# Replacements in a minibinder against a core-binding domain protein

The target is a core-binding (CB) domain-containing protein from Bacillota.

Target sequence: MQSKPLTKLLEELEQELMRLGYTEGSLKFYRRRWKMLLDFAKSRGENYFSEQLGIDFVEKHFNILEKDFDKTLSQKDTQELRVIRMVGDFQLHHSVLRRYYKCLYPL

Starting binder: SLSKEELLSILKKIIELIREDPSLAKEYHDIFKEVIKILKKRGDYRAIWYVSDFQEIRYPYRYNLGKLGYSEEEINAISKEKFGYDFNN

Structure prediction before any mutation:
């Protein structure tokens, strides 16, 4: 099933992050990873995001699948996965899903 | 005998429960790990997305304890007692 091209999808996602008040530092972090994702997709002749593209990308660039992920992933690994998963979530839901849960810890 | 889709649904439900009540993380940790192992063995690496979700539940908890003035060591001890895992990454 076709949706919008990955370039357009990422442009819209960036606008949504800006609307939600993401810092410039965070946006720079995302833009860098999305550029890598775009280059990866282009090298495979793919113009659209898919879950398999995302999995293959994180494997190639971050070796995520070689890690023992039935244990604890590093915070860096978690952030890399979030950046790419965010693209897929936005493609499916046209929204940025909050992954952190704010909790009032009763002492 | 559960399908890959059914296994992924279990992971999703566990994450949803823990997001609503992070103290459940310890109770569901072993089941979560077993489902992850099954999916990994079957070559379904879609499961990795849920591993990151499970581990990230601790960040709001850590943030709140830090605001209350707990040290890093105290936060890790409390988190291990509450969730059954520490913040080692």
């Amino acid at each position: 099933m076709q949706s919008k091209p990955l370039t357009k999808l990422l442009e819209e996602l960036e606008q949504e992050l800006m609307r939600l008040g993401y810092t410039e530092g965070s946006l720079k972090f995302y833009r860098r990873r999305w550029k890598m994702l775009l280059d990866f997709a282009k090298s495979r002749g793919e113009n659209y995001f898919s879950e398999q593209l995302g999995i293959d990308f994180v494997e190639k660039h971050f070796n995520i699948l070689e890690k023992d992920f039935d244990k604890t992933l590093s915070q860096k690994d978690t952030q890399e996965l979030r950046v790419i998963r965010m693209v897929g979530d936005f493609q499916l839901h046209h929204s940025v899903l909050r992954r952190y849960y704010k909790c009032l810890y009763p002492l | 005998s559960l399908s890959k889709e059914e296994l992924l649904s279990i992971l999703k439900k566990i994450i949803e429960l823990i997001r609503e009540d992070p103290s459940l993380a310890k109770e569901y940790h072993d089941i979560f790990k077993e489902v992850i192992k099954i999916l990994k063995k079957r070559g379904d690496y879609r499961a990795i997305w849920y591993v990151s979700d499970f581990q990230e539940i601790r960040y709001p908890y850590r943030y709140n304890l830090g605001k209350l003035g707990y040290s890093e060591e105290e936060i890790n001890a409390i988190s291990k007692e509450k969730f059954g895992y520490d913040f080692n990454n």

All structures and outcomes here are computed, not measured.

## Glu20→Val + Asn89→His

Problem: Binder residues Glu20 (helix 1) and Asn89 (loop) have no reliable contacts, because the starting template, the design being edited, cannot be confidently docked. How do Glu20→Val + Asn89→His affect predicted binding?

Solution: Hardly at all. Docking remains uncertain, so the template stays.

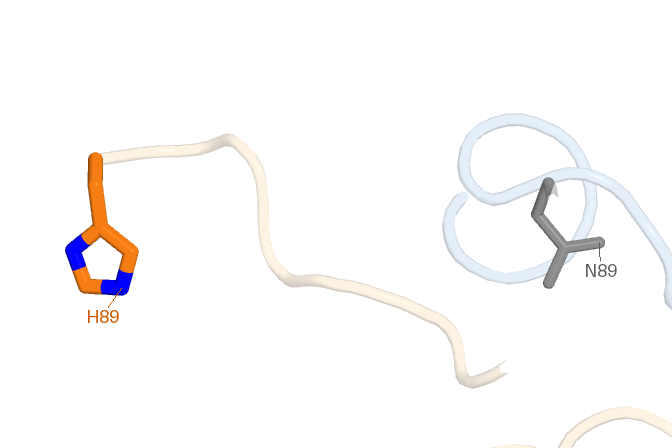
Asn89→His, the old binder overlaid on the new pose, with no target residue nearby (close-ups show old side chains gray, new ones orange and target residues blue). Throughout, dashed lines are the polar contacts of just the one model drawn; the discussion ignores those that don't recur across predictions.

## Pro22→Val

Problem: Evaluate the effect on predicted affinity of Pro22→Val, in the binder's helix 2, where contacts are undefined.

Solution: There is no discernible effect, and still no dependable pose.

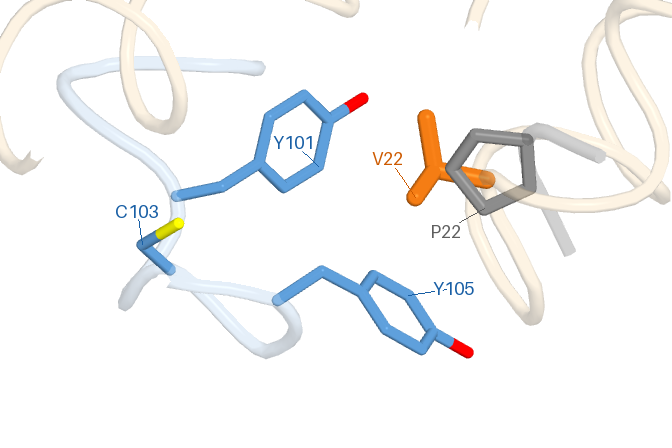
Pro22→Val with target Tyr101, Cys103 and Tyr105.

## Asp30→Pro

Problem: Binder Asp30 (helix 2) has no known partner. Is the Asp30→Pro variant predicted to bind better?

Solution: No, it is on par with the template. Proline can disrupt helices, but uncertain docking may hide any cost.

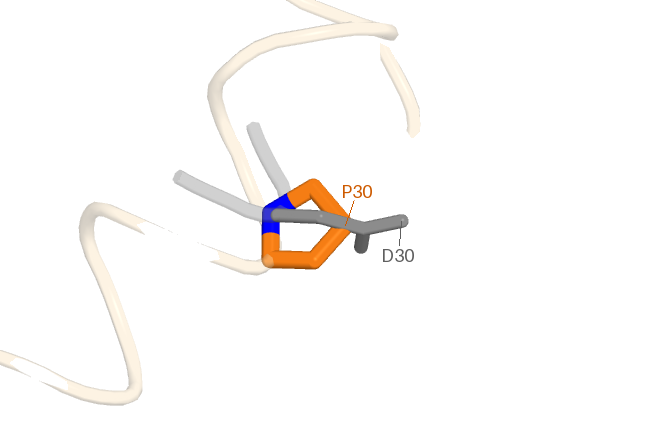
Asp30→Pro, with no target residue nearby.

## Ser52→Lys + Glu56→Ala

Problem: Both binder positions lie in helix 3, without established contacts. Do these replacements improve predicted recognition?

Solution: No, it worsens. Neither design docks reliably, so contacts offer no explanation.

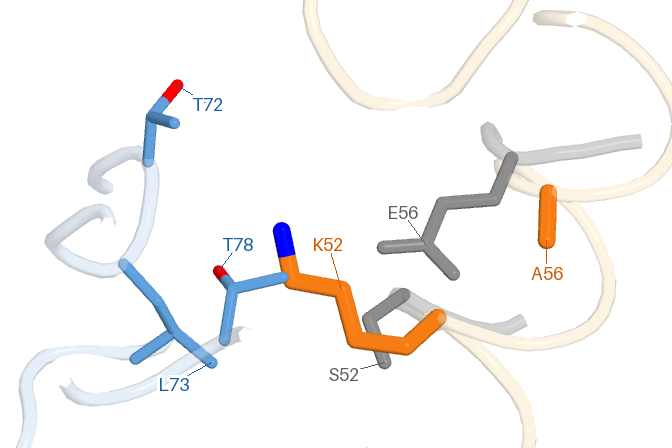
Ser52→Lys + Glu56→Ala, the old binder overlaid on the new pose, with target Thr72, Leu73 and Thr78.

## Lys37→Arg + Asn88→His

Problem: Binder Lys37 (helix 2) and Asn88 (loop) have no assigned partners. Is this variant a predicted improvement or regression?

Solution: Neither. Its placement on the target is still unresolved.

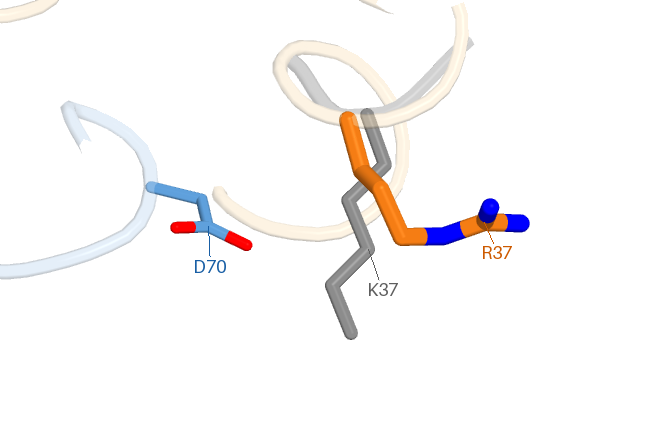
Lys37→Arg with target Asp70.

## Ile36→Val + Glu56→Leu

Problem: How does predicted binding respond to these replacements in binder helices 2 and 3, where contacts remain unknown?

Solution: It barely responds, and no trustworthy interface appears.

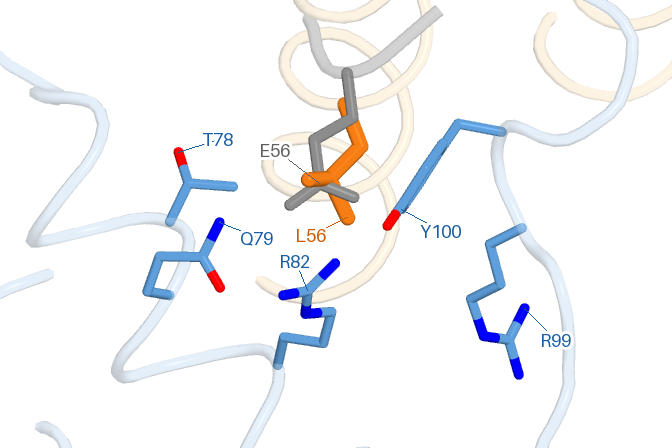
Glu56→Leu with target Thr78, Arg82, Arg99 and Tyr100.

## Lys40→Tyr + Tyr61→Phe

Problem: Binder Lys40 (helix 2) and Tyr61 (helix 3) also lack defined partners. Evaluate these replacements for predicted affinity.

Solution: It is about the same, with docking unsettled. The starting design remains the template.

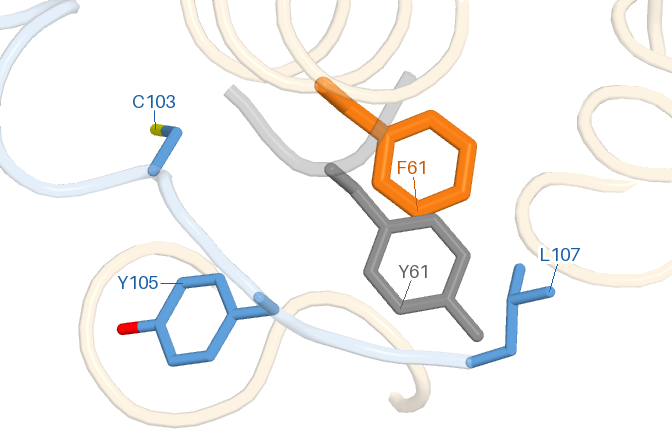
Tyr61→Phe with target Cys103, Tyr105 and Leu107.

## Asp53→Glu + Gln55→Ala

Problem: Neither of these binder residues in helix 3 has a reliable contact. Is the variant a better predicted binder?

Solution: Yes, and it becomes the template. A credible pose emerges: Glu53 forms salt bridges with target Arg85 and Arg99 and a backbone hydrogen bond with target Tyr101. Ala55 grazes target Phe69, Leu73 and Thr78. Glutamate's longer reach may suit the arginines while alanine avoids crowding, though their contributions cannot be separated.

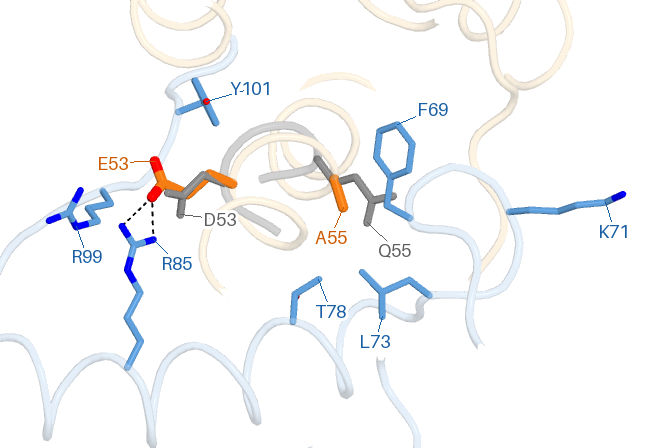
Asp53→Glu + Gln55→Ala with target Leu73, Thr78, Arg85 and Arg99.

## Arg19→Tyr + Pro60→Gly

Problem: Binder Arg19 (helix 1) rests on target Tyr101, while Pro60 (helix 3) brushes target Tyr101, Lys102 and Cys103. Do the replacements improve predicted recognition?

Solution: Yes, greatly, and both are kept. Tyr19 only skims target Tyr100, Lys102 and Tyr105, and Gly60 has no lasting contact. Elsewhere, binder Ile36 meets target Phe69 and binder Tyr45 hydrogen-bonds to target Glu66, although Glu53 loses its bridge to target Arg85. Removing a positive charge near a basic stretch, or a proline from a helix, may let the binder settle better.

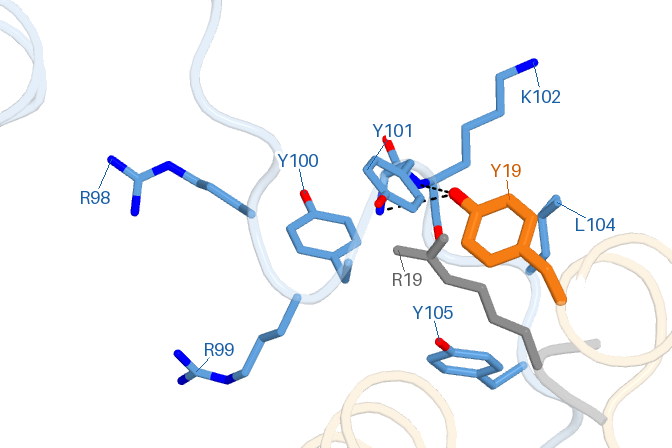
Arg19→Tyr with target Arg99, Tyr100, Tyr101, Lys102 and Tyr105.

## Tyr45→Met + Ala55→Leu

Problem: In helix 3, binder Tyr45 lies against target Leu65 and Glu66, hydrogen-bonding to the latter, and Ala55 sits on target Thr78. Is this a predicted improvement or regression?

Solution: A regression, so the template stays. Met45 touches target Ile55 and Leu65 but lacks the hydroxyl that held Glu66. Leu55 adds target Leu73. The lost hydrogen bond or leucine's bulk could be responsible.

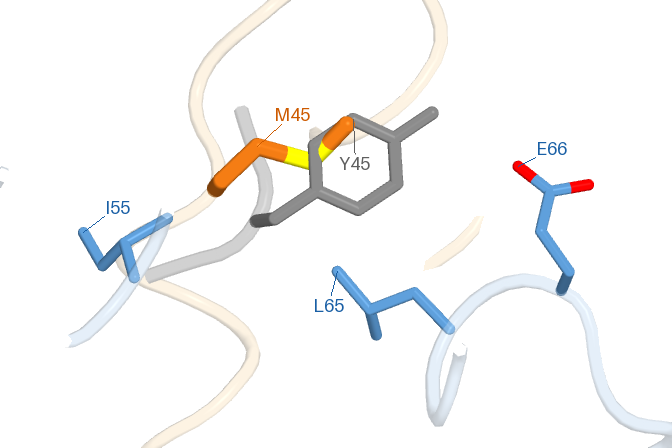
Tyr45→Met with target Ile55, Leu65 and Glu66.

## Ile15→Val + Lys37→Arg

Problem: Binder Ile15 (helix 1) and Lys37 (helix 2) make no persistent target contact. How do these replacements affect predicted binding?

Solution: Positively, and both join the template. Neither new residue holds the target, but binder Glu56 gains a salt bridge to target Arg85. The benefit is probably indirect and cannot be assigned to either replacement.

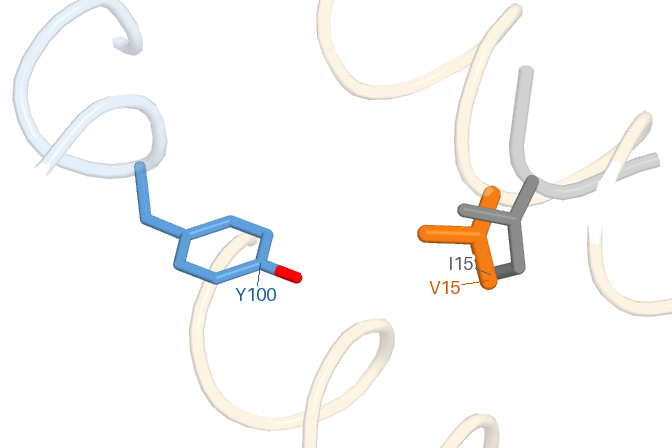
Ile15→Val with target Tyr100.

## Lys40→Gln + Ile48→Val

Problem: Binder Lys40 hydrogen-bonds to the backbone of target Leu65, and Ile48 (helix 3) nestles against target Ile64, Leu65 and Leu81. Evaluate the effect on predicted affinity.

Solution: It falls sharply, and the variant is dropped. Gln40 bonds to the target backbone at Leu65, Lys67 and Phe69, while Val48 touches target Phe69 and Leu81. The pose shifts, and binder His29 loses target Phe69 and Asp70. Valine may underfill the hydrophobic patch, or glutamine may pull the binder out of position.

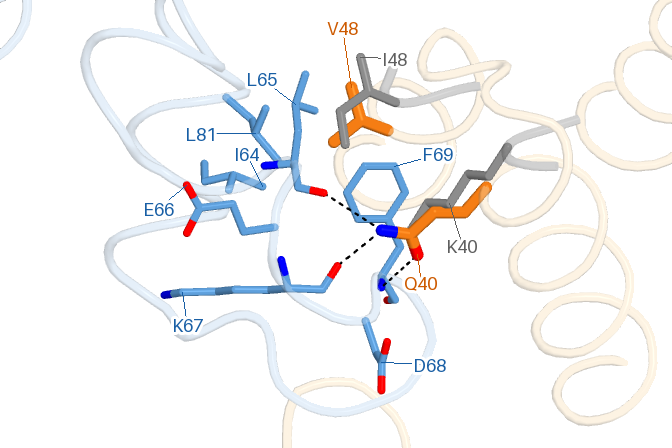
Lys40→Gln + Ile48→Val with target Ile64, Leu65, Phe69 and Leu81.

## Pro22→Val on the current template

Problem: Binder Pro22 now leans on target Cys103. Is the valine version predicted to bind better?

Solution: Yes, and it becomes the template. Val22 has no stable target contact and several other contacts vanish, so contacts do not explain the gain. Valine may alter the geometry of helix 2 in a way that went unnoticed earlier, before the binder docked reliably.

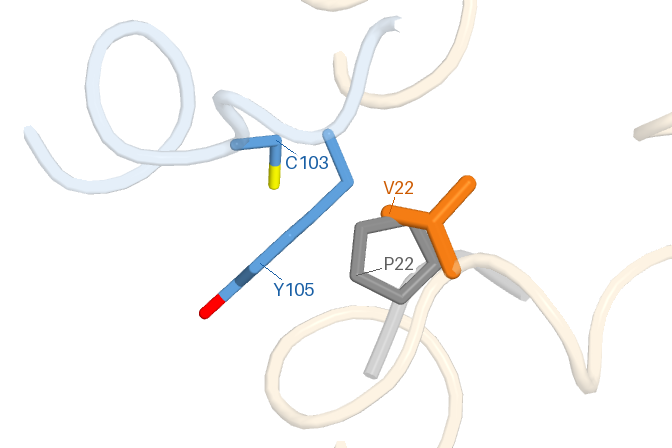
Pro22→Val with target Cys103 and Tyr105.

## Ile36→Val + Lys40→Arg

Problem: Binder Ile36 touches target Phe69, and Lys40 bonds to the backbone of target Leu65 and Lys67. Do the replacements improve predicted recognition?

Solution: No, it is essentially unaffected, and the template stays. Val36 loses Phe69. Arg40 keeps both bonds and adds one to the backbone of target Glu66, plus a salt bridge to target Asp68. Gains and losses may cancel.

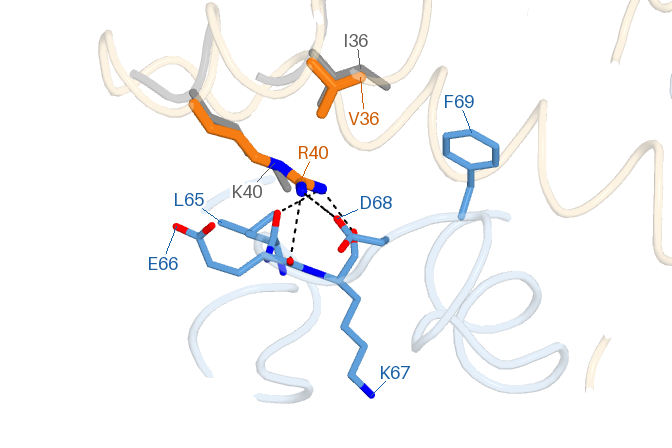
Ile36→Val + Lys40→Arg with target Leu65, Glu66, Lys67, Asp68 and Phe69.

## Ser52→Thr + Ile57→Leu

Problem: In helix 3, binder Ser52 touches target Leu81 and hydrogen-bonds to target Arg85, while Ile57 has no regular partner. Is this a predicted improvement or regression?

Solution: A large regression, so neither replacement is kept. Thr52 contacts target Leu73, Thr78 and Leu81 but loses the Arg85 bond, and Leu57 reaches target Leu104. Binder Tyr45 also releases target Glu66. Position 52 may have little spare room, consistent with the lysine variant, but neither test isolates it.

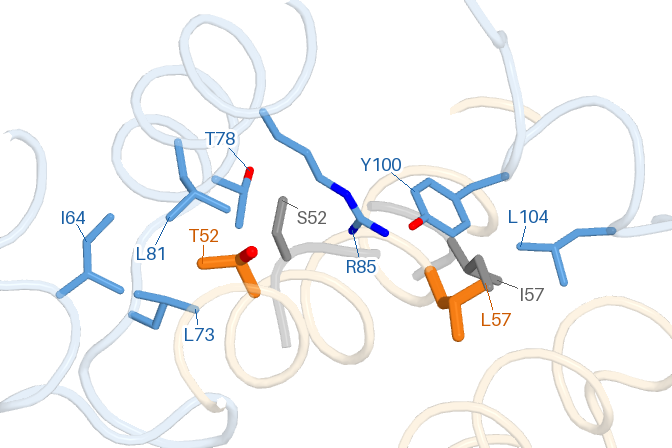
Ser52→Thr + Ile57→Leu with target Leu73, Thr78, Leu81, Arg85 and Leu104.

## Phe32→Ala

Problem: Binder Phe32 (helix 2) lies against target Phe69. How does Phe32→Ala affect predicted binding?

Solution: Negatively, and the template stays. Ala32 still touches Phe69, but binder His29 loses its hydrogen bond to target Asp70, and binder Lys33 stops resting on that residue. The ring probably both covers Phe69 and steadies its neighbours.

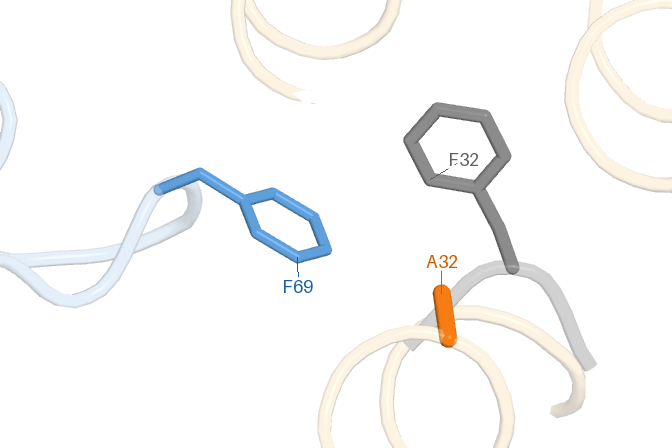
Phe32→Ala with target Phe69.

## What this target wants from a binder

The best design carries Ile15→Val + Arg19→Tyr + Pro22→Val + Lys37→Arg + Asp53→Glu + Gln55→Ala + Pro60→Gly. It has a confidently modelled interface and is predicted to bind far better than the start.

Final binder: SLSKEELLSILKKIVELIYEDVSLAKEYHDIFKEVIRILKKRGDYRAIWYVSEFAEIRYGYRYNLGKLGYSEEEINAISKEKFGYDFNN

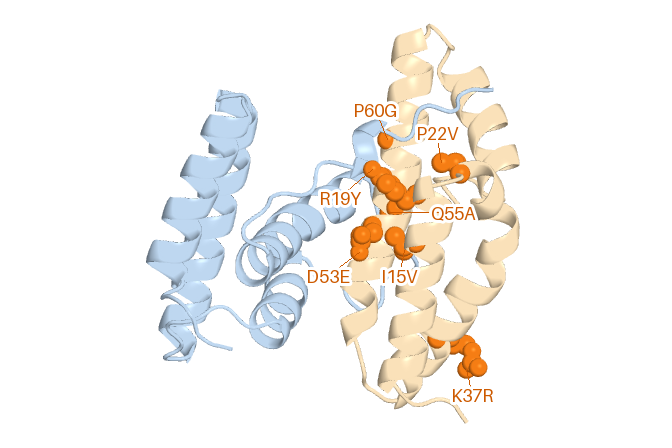
The final complex, target pale blue and binder pale orange, with side chains that differ from the start as orange spheres.

The predictions favor substantial hydrophobic side chains at the interface. Binder Phe32, Ile36 and Phe54 surround target Phe69, Ile48 covers target Ile64, Leu65 and Leu81, and Trp49 spans target Ile55, Ile84 and Arg85.

They also favor matched polar partners. Binder Glu53 pairs with target Arg99, and Glu56 with target Arg82 and Arg85. Binder His29 and Lys33 hold target Asp70, Tyr45 bonds to target Glu66, and lysine or arginine at 40 reaches the target backbone at Leu65 and Lys67. Small residues appear to suit binder positions 52 and 55.

The predictions argue against trimming Phe32 and, less certainly because the replacements came in pairs, against shrinking Ile48, removing Tyr45's hydroxyl, enlarging Ser52 or Ala55, or restoring Arg19 and Pro60. Added contacts alone do not ensure better predicted binding.